# Mutating a nanobody against a stress responsive A/B barrel domain

The target is a bacterial stress responsive A/B barrel domain.

Target sequence: MIKHVVAFRMDKKLSADEKTDAMNKMKSLLEALPPKIDELEAAEVGINFNPTDAAFDVVLTTTHLSKEALGTYAGHPEHLEVLAYIRSVISERIVVDYEVS

Starting nanobody, numbered sequentially along the chain: QVQLQESGGGLVQAGGSLRLSCAASGSIYGIIDAGWYRQAPGKEREFVAGIFDGSLLYYADSVKGRFTISRDNDTVYLQMNSLKPEDTAVYYCAAEALVENYPNSSKFYWGQGTQVTVSS

Predicted structure:
Amino acid sequence: MIKHVVAFRMDKKLSADEKTDAMNKMKSLLEALPPKIDELEAAEVGINFNPTDAAFDVVLTTTHLSKEALGTYAGHPEHLEVLAYIRSVISERIVVDYEVS
Amino acid sequence: QVQLQESGGGLVQAGGSLRLSCAASGSIYGIIDAGWYRQAPGKEREFVAGIFDGSLLYYADSVKGRFTISRDNDTVYLQMNSLKPEDTAVYYCAAEALVENYPNSSKFYWGQGTQVTVSS
Repeated sequence: MIKHVVAFRMDKKLSADEKTDAMNKMKSLLEALPPKIDELEAAEVGINFNPTDAAFDVVLTTTHLSKEALGTYAGHPEHLEVLAYIRSVISERIVVDYEVS
Repeated sequence: QVQLQESGGGLVQAGGSLRLSCAASGSIYGIIDAGWYRQAPGKEREFVAGIFDGSLLYYADSVKGRFTISRDNDTVYLQMNSLKPEDTAVYYCAAEALVENYPNSSKFYWGQGTQVTVSS
């Protein structure tokens, strides 16, 4: 079993209200993906409550049965549509992929 | 430090073609994804076309079959054919690139935009 963890920083050009709206839309779009993508077992989005200098704004955790399933999810049309939106509102992302037996 | 710069915009008659280019003003390490967005007056910015995971092409429904995104090294292109007045907008290039020495991290870059005007 694979966990795919992605943290995002929001674009600094967004106003406070735009940032809040964007983070909520990201959460809604990402958490709606599991019923649309067989290779995506689960998706959870957390919005950070503690904005320190080191903090990112949003974290996505996805679950996949295999590394192959993660690859299929990454290229899935439903995922790419959500990514097109996310890229328009973020400035940075970091990724950690790990196995859970 | 690094900025993207669009070129190739302009005025064109409906049915015509334009080719947009997007190049970096400095060194960008490891471009992995790129895309084009557009914004018409009074409208929200919308996705046009993207290259995902290095090679996967994805298009907005409104431009499928008319527009082609491509990439040659660090230059990103948008070939726009069969242009319509509703394609009139400022077109923005965007790229995601890996951070040197931190391959699990990436940053997002935007261009300043180039005007495309399609007359009837």

All structures and binding outcomes here are computed predictions, not assay results.

## Trial 1

The nanobody mutations Tyr58→Lys/Asn104→Gln are predicted to be strongly deleterious. In the starting design, Tyr58 in CDR2 rests against target Leu80 and Glu81, while Asn104 in CDR3 forms a backbone hydrogen bond with target Val95. The mutant cannot be placed reliably on the target, so neither mutation can be singled out.

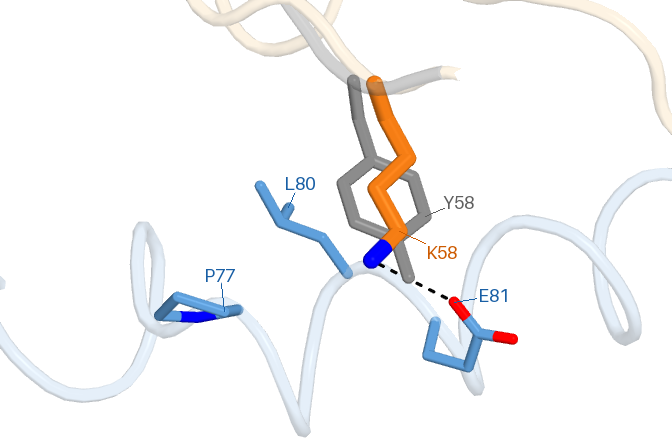
Tyr58→Lys beside target Pro77, Leu80 and Glu81, with the old side chain gray, the new one orange and target residues blue. Here and below, any dashes link polar atoms that lie close in one sampled model; the text follows the consensus of the predictions, so the two can differ.

## Trial 2

Tyr58→Phe/Ser106→Asn/Phe108→Met is expected to reduce affinity sharply. Originally, Ser106 and Phe108 in CDR3 pair their backbones with target Arg93 and Ser91, and the Phe108 ring covers target Arg87 and Ile90 through Arg93. The mutant's binding arrangement is too uncertain to show what replaces these contacts. The starting design stays.

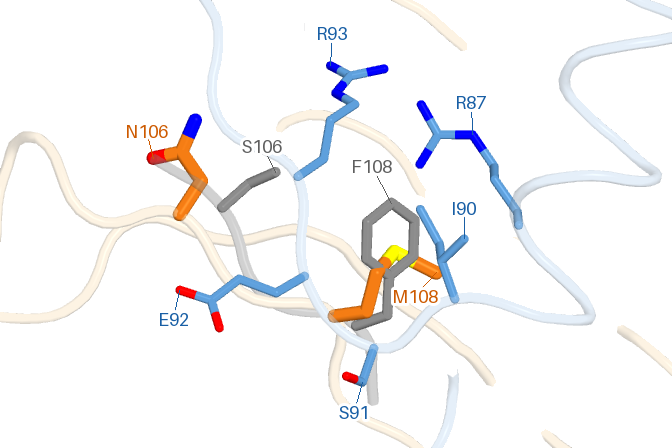
Phe108→Met and Ser106→Asn near target Arg87, Ser91 and Arg93.

## Trial 3

Ser105→Arg is predicted to be beneficial. The small CDR3 serine only grazes the target strand from Glu92 to Ile94. Arginine forms a salt bridge with target Glu92 and lies against target Ile94. Its longer reach apparently outweighs any repulsion from the target's nearby Arg9, and this becomes the best design so far.

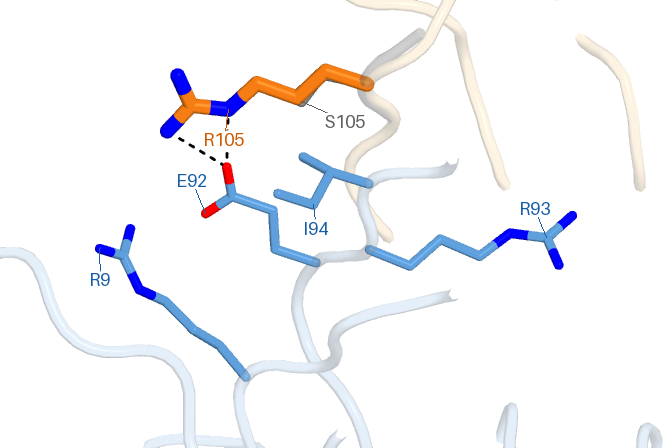
Ser105→Arg among target Arg9, Glu92, Arg93 and Ile94.

## Trial 4

With Tyr58→Leu/Arg105→Met, predicted affinity is lower than for the best design so far. Leucine keeps the tyrosine's contacts with target Leu80 and Glu81, and framework Tyr37 gains one with target Arg87. Methionine touches target Glu92 but gives up both the salt bridge and the packing against target Ile94. Position 105 is therefore the likelier cause, though it is not changed alone.

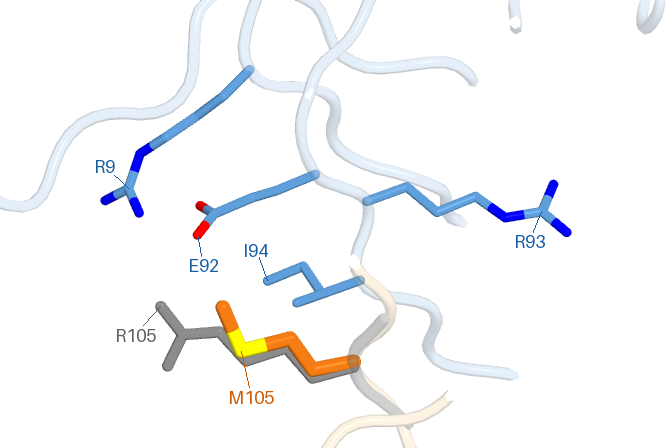
Arg105→Met near target Arg9, Glu92 and Ile94.

## Trial 5

For Glu96→Leu, the prediction is a large drop in affinity. The CDR3 glutamate forms a salt bridge with target Arg93, whereas leucine only brushes that residue and target Arg87. The nanobody's Ala34 and Phe52 also lose hold of target Arg87, and Phe108 leaves target Ile90. In this design, the cost may reflect that wider loosening as well as the missing charge pair.

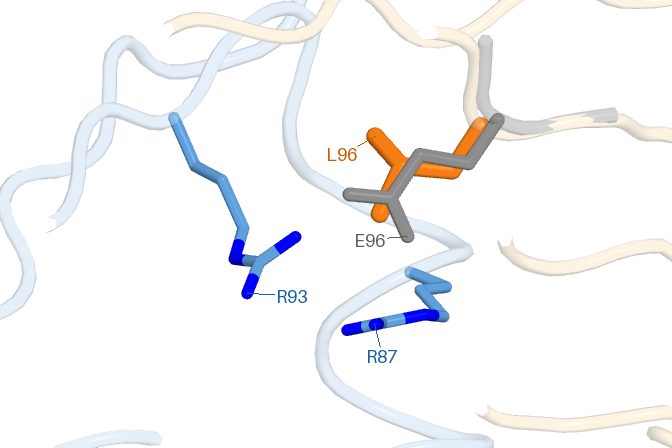
Glu96→Leu beside target Arg87 and Arg93.

## Trial 6

Leu98→Ala/Phe108→Ile is expected to enhance affinity. CDR3 position 98 has no lasting target contact with either residue. Ile108 preserves the backbone bond to target Ser91 and the packing against target Arg87, Ile90 and Ser91, but no longer covers target Glu92 and Arg93. The nanobody's Glu96 now lies against that arginine, suggesting that the smaller side chain makes room for it. The two effects cannot be separated, and both mutations are carried forward.

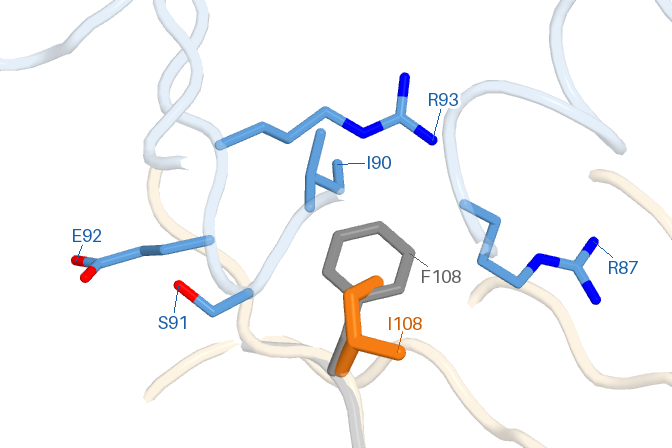
Phe108→Ile against target Arg87, Ile90 and Ser91.

## Trial 7

Predicted affinity falls steeply with Glu96→Asp/Arg105→Asn/Ile108→Thr. Asp96 keeps the salt bridge to target Arg93 but loses the packing against it. Asn105 still touches target Ile94 and offers target Glu92 a hydrogen bond in place of a salt bridge. Thr108 holds target Ser91 but loses target Arg87 and Ile90. Each replacement is smaller, so the interface may simply be less well filled. None is kept.

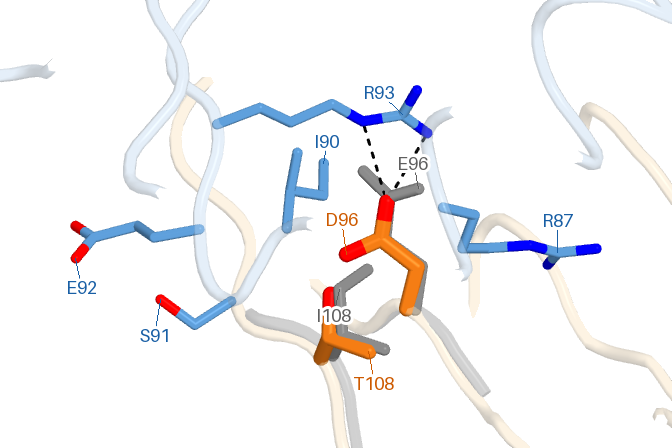
Ile108→Thr and Glu96→Asp near target Arg87, Ile90, Ser91 and Arg93.

## Trial 8

Ala34→Gln/Arg105→Lys/Ser106→Gln is predicted to be deleterious. Lys105 retains the salt bridge to target Glu92 and contact with target Ile94. Gln106 adds a hydrogen bond to target Arg93, and Glu96 gains a salt bridge with target Arg87. However, CDR1 position 34 loses its light touch on that arginine, Phe52 comes away from it too, and Lys107 leaves target Glu92. The added polar contacts apparently fail to offset the lost packing.

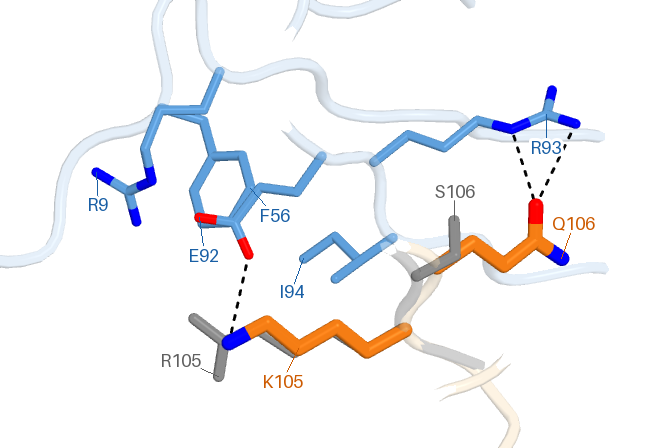
Arg105→Lys and Ser106→Gln along target Glu92, Arg93 and Ile94.

## Trial 9

Leu56→Ile/Ser106→Asp/Ile108→Leu gives a much lower predicted affinity. CDR2 position 56 only skims the target with either side chain. Asp106 adds a salt bridge to target Arg93 while keeping its backbone bond, and Leu108 loses contact with target Ile90. Poorer fit at 108 or the cost of stripping water from the aspartate could contribute, but these modest contact changes do not explain so large a drop.

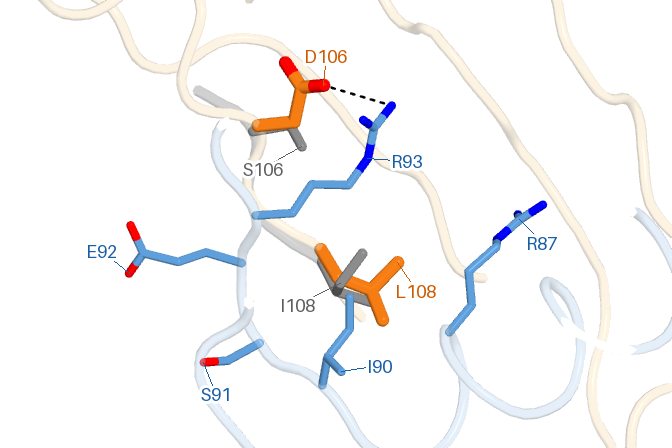
Ile108→Leu and Ser106→Asp near target Arg87, Ile90, Ser91 and Arg93.

## Trial 10

Arg105→His is predicted to be neutral. Histidine keeps the packing against target Ile94, loses the salt bridge to target Glu92 and avoids placing a like charge beside target Arg9. The lost attraction and relieved repulsion may roughly cancel, so the salt bridge appears dispensable. Arg105 stays in the best design so far.

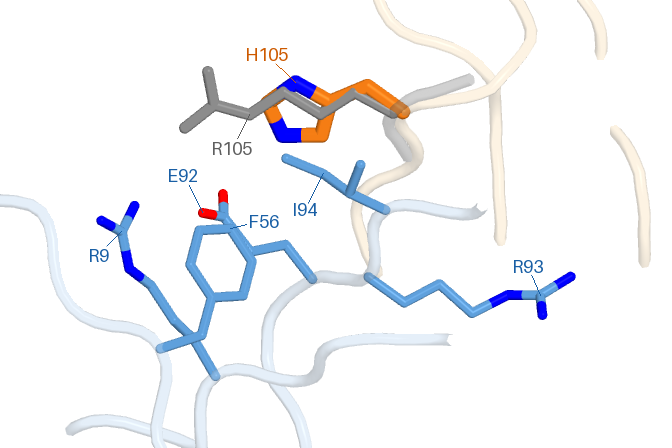
Arg105→His near target Arg9, Glu92 and Ile94.

## Trial 11

Tyr58→Leu/Glu96→Leu leaves predicted affinity about the same. Leu58 holds target Leu80 and Glu81, though it lacks the tyrosine's contact with target Pro77. Leu96 cannot form a salt bridge, but unlike in trial 5 it settles against target Arg93. The switch to Ile108 may allow this packing to substitute for the charge pair, or Leu58 may be offsetting a loss. The pair is not adopted.

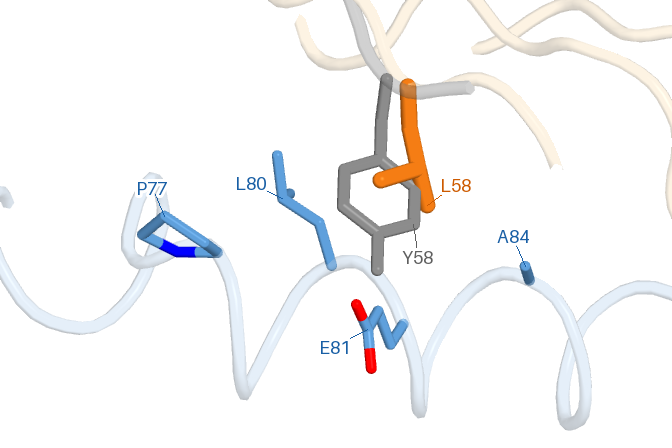
Tyr58→Leu beside target Pro77, Leu80, Glu81 and Ala84.

## Trial 12

Asn104→Asp is expected to reduce affinity. Both residues make the same backbone hydrogen bond with target Val95, so the contacts offer no explanation. Because the side chains are almost the same shape, the new negative charge is a plausible cause. Asn104 is retained.

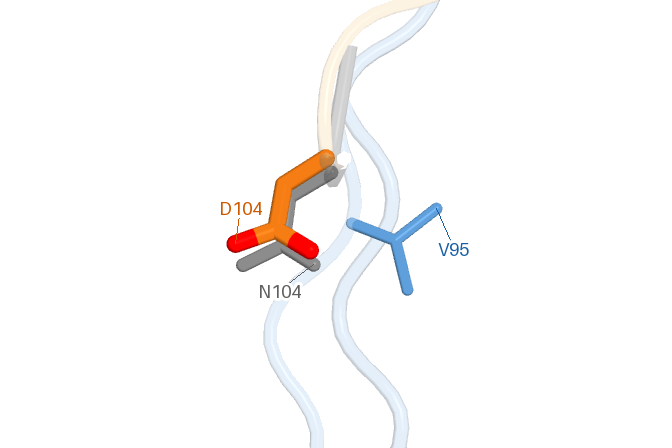
Asn104→Asp next to target Val95.

## Trial 13

Predicted affinity is essentially unchanged by Ser55→Arg. Neither side chain at this CDR2 position makes a persistent contact with the target, so the added length and charge presumably have nothing to act on. Serine stays.

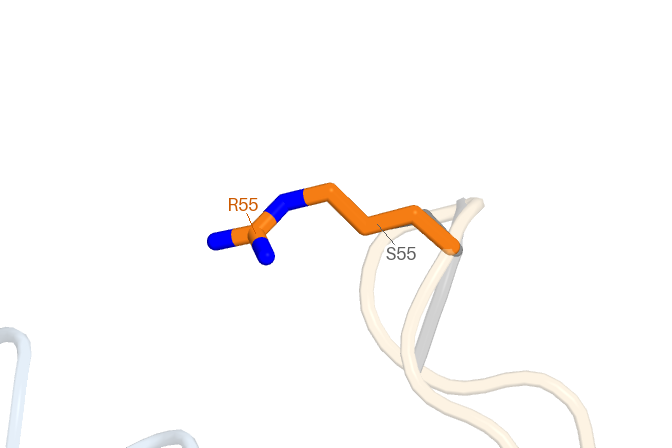
Ser55→Arg, with no target residue close enough to be drawn.

## Trial 14

With Ile28→Gly/Asp53→Leu/Tyr58→Leu, predicted affinity is higher. Position 28 in CDR1 remains out of contact. In CDR2, Leu53 reaches target Ala74, which the aspartate did not engage, and the neighboring Leu56 gains contact with target Leu80. Leu58 again holds target Leu80 and Glu81 without target Pro77. Broader nonpolar cover of this helical surface is a reasonable explanation, although no mutation is isolated. All three enter the best design so far.

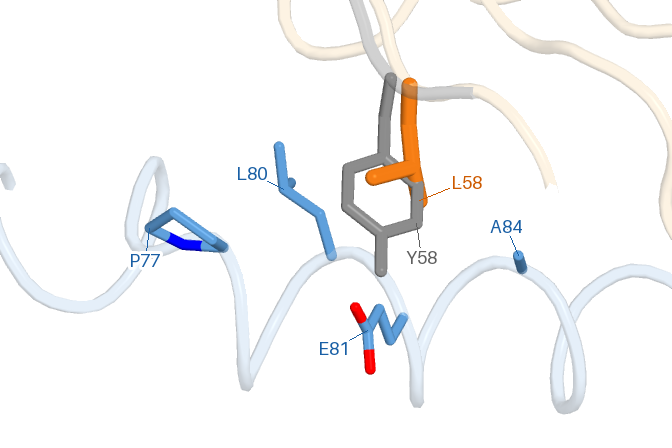
Tyr58→Leu near target Pro77, Leu80, Glu81 and Ala84.

## Trial 15

The charge reversal Glu100→Arg is predicted to be neutral. This CDR3 position has no stable target contact before or after, which probably explains the tolerance. Glu96 loses its packing against target Arg93 at no evident cost. The mutation is not kept.

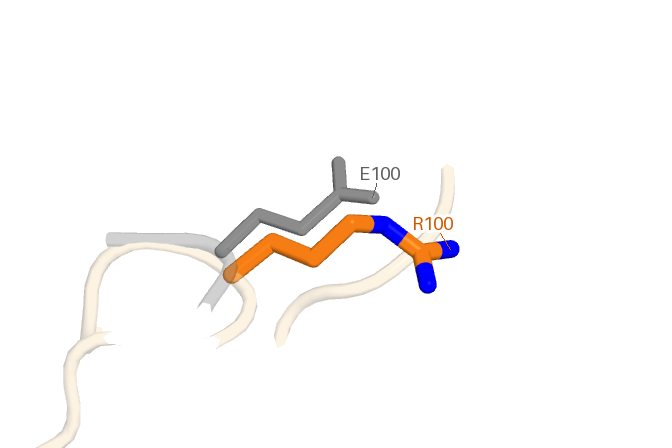
Glu100→Arg, with no target residue near enough to be shown.

## Trial 16

Gly30→Arg/Ala34→Ile/Glu96→Leu is expected to have little net effect on affinity. CDR1 position 30 stays clear of the target. Ile34 loses the backbone hydrogen bond that alanine makes to target Arg87, and Tyr37 and Phe52 also leave that residue. Leu96 gives up the salt bridge but lies against both target Arg87 and Arg93, perhaps compensating through their hydrocarbon stems. The best design so far is unchanged.

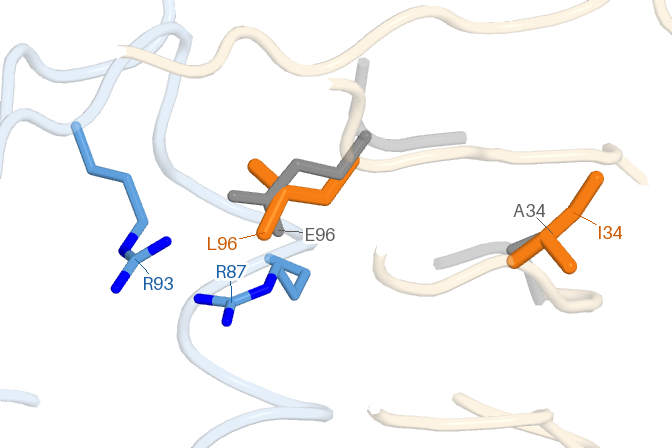
Glu96→Leu and Ala34→Ile beside target Arg87 and Arg93.

## Trial 17

Leu56→Ile makes no appreciable difference to predicted affinity. Leucine touches target Gly75 and Leu80, while isoleucine keeps only the latter. Either nonpolar shape seems adequate here, and Leu56 remains.

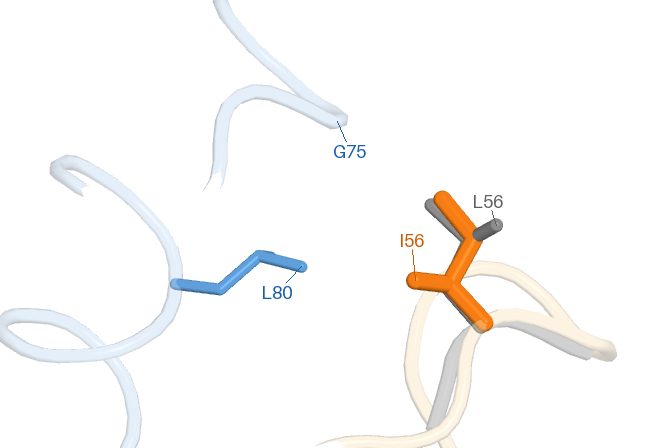
Leu56→Ile near target Gly75 and Leu80.

## Trial 18

Ser55→Arg, now with leucines at 53 and 58, is again predicted to be neutral. Even in the altered CDR2, neither serine nor arginine finds a steady partner on the target. Ser55 is retained.

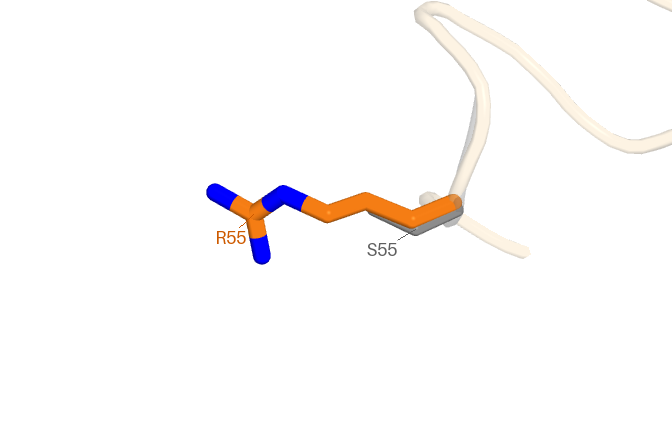
Ser55→Arg, with no target residue within drawing distance.

## Trial 19

Ala34→Leu/Phe52→Leu/Arg105→Phe is predicted to be strongly deleterious. Leu34 loses the backbone bond to target Arg87, and Tyr37 also slips off that residue. In CDR2, Phe52 spans target Leu80, Leu83, Ala84 and Arg87, whereas leucine reaches only target Leu80. Phe105 trades the salt bridge for packing against target Phe56, Glu92 and Ile94. Since a bulkier residue at 34 and loss of the 105 salt bridge were each tolerated in other trials, losing the Phe52 ring is the leading suspect, though unproven.

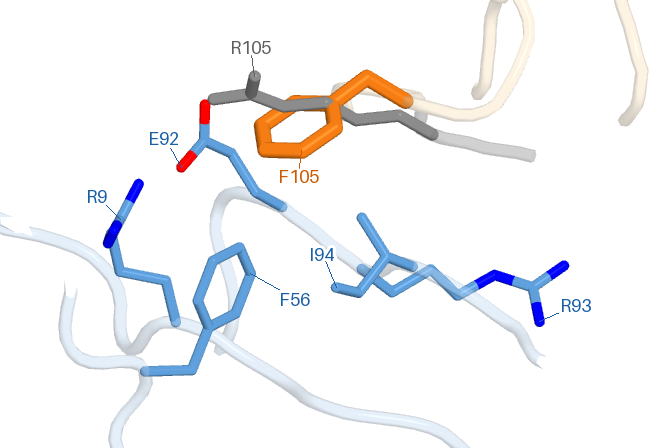
Arg105→Phe among target Arg9, Phe56, Glu92 and Ile94.

## The final design and what the target wants

The best design overall comes from trial 14 and carries Ile28→Gly/Asp53→Leu/Tyr58→Leu/Leu98→Ala/Ser105→Arg/Phe108→Ile. Its predicted affinity is much higher than that of the starting nanobody, and its interface is modelled with confidence.

Final sequence: QVQLQESGGGLVQAGGSLRLSCAASGSGYGIIDAGWYRQAPGKEREFVAGIFLGSLLLYADSVKGRFTISRDNDTVYLQMNSLKPEDTAVYYCAAEAAVENYPNRSKIYWGQGTQVTVSS

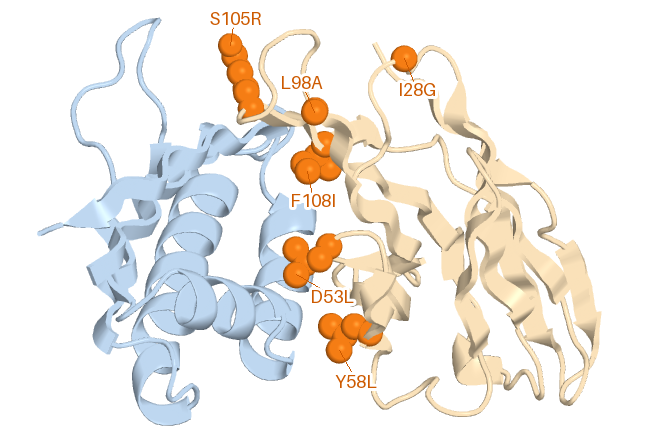
The final complex, with the target pale blue, the nanobody pale orange and side chains that differ from the start shown as orange spheres.

On the target's helical surface, from Ala74 to Ser88, the predictions favor nonpolar cover. The nanobody supplies an aromatic ring at 52 and leucines at 53, 56 and 58, with isoleucine also acceptable at 56. Framework Tyr37, Phe47 and Trp110, none of them varied, complete the cover around target Ala84 and Ser88.

Along the target strand, the predictions favor keeping the CDR3 backbone bonds from positions 104, 106 and 108 to target Val95, Arg93 and Ser91. The preferred side chains are uncharged asparagine at 104, small serine at 106 and isoleucine at 108, where it reaches target Arg87 and Ile90. Position 105 does best with arginine or histidine lying against target Ile94. Glutamate is the safer choice at 96, facing target Arg93, since leucine is tolerated only in combinations where it packs against that arginine.

The predictions argue against aspartate at 104 and, less directly because other mutations came along, against shrinking Phe52 or losing the contact between position 108 and target Ile90. Extra salt bridges do not guarantee a predicted gain, and arginine at the noncontacting positions 55 and 100 brings none.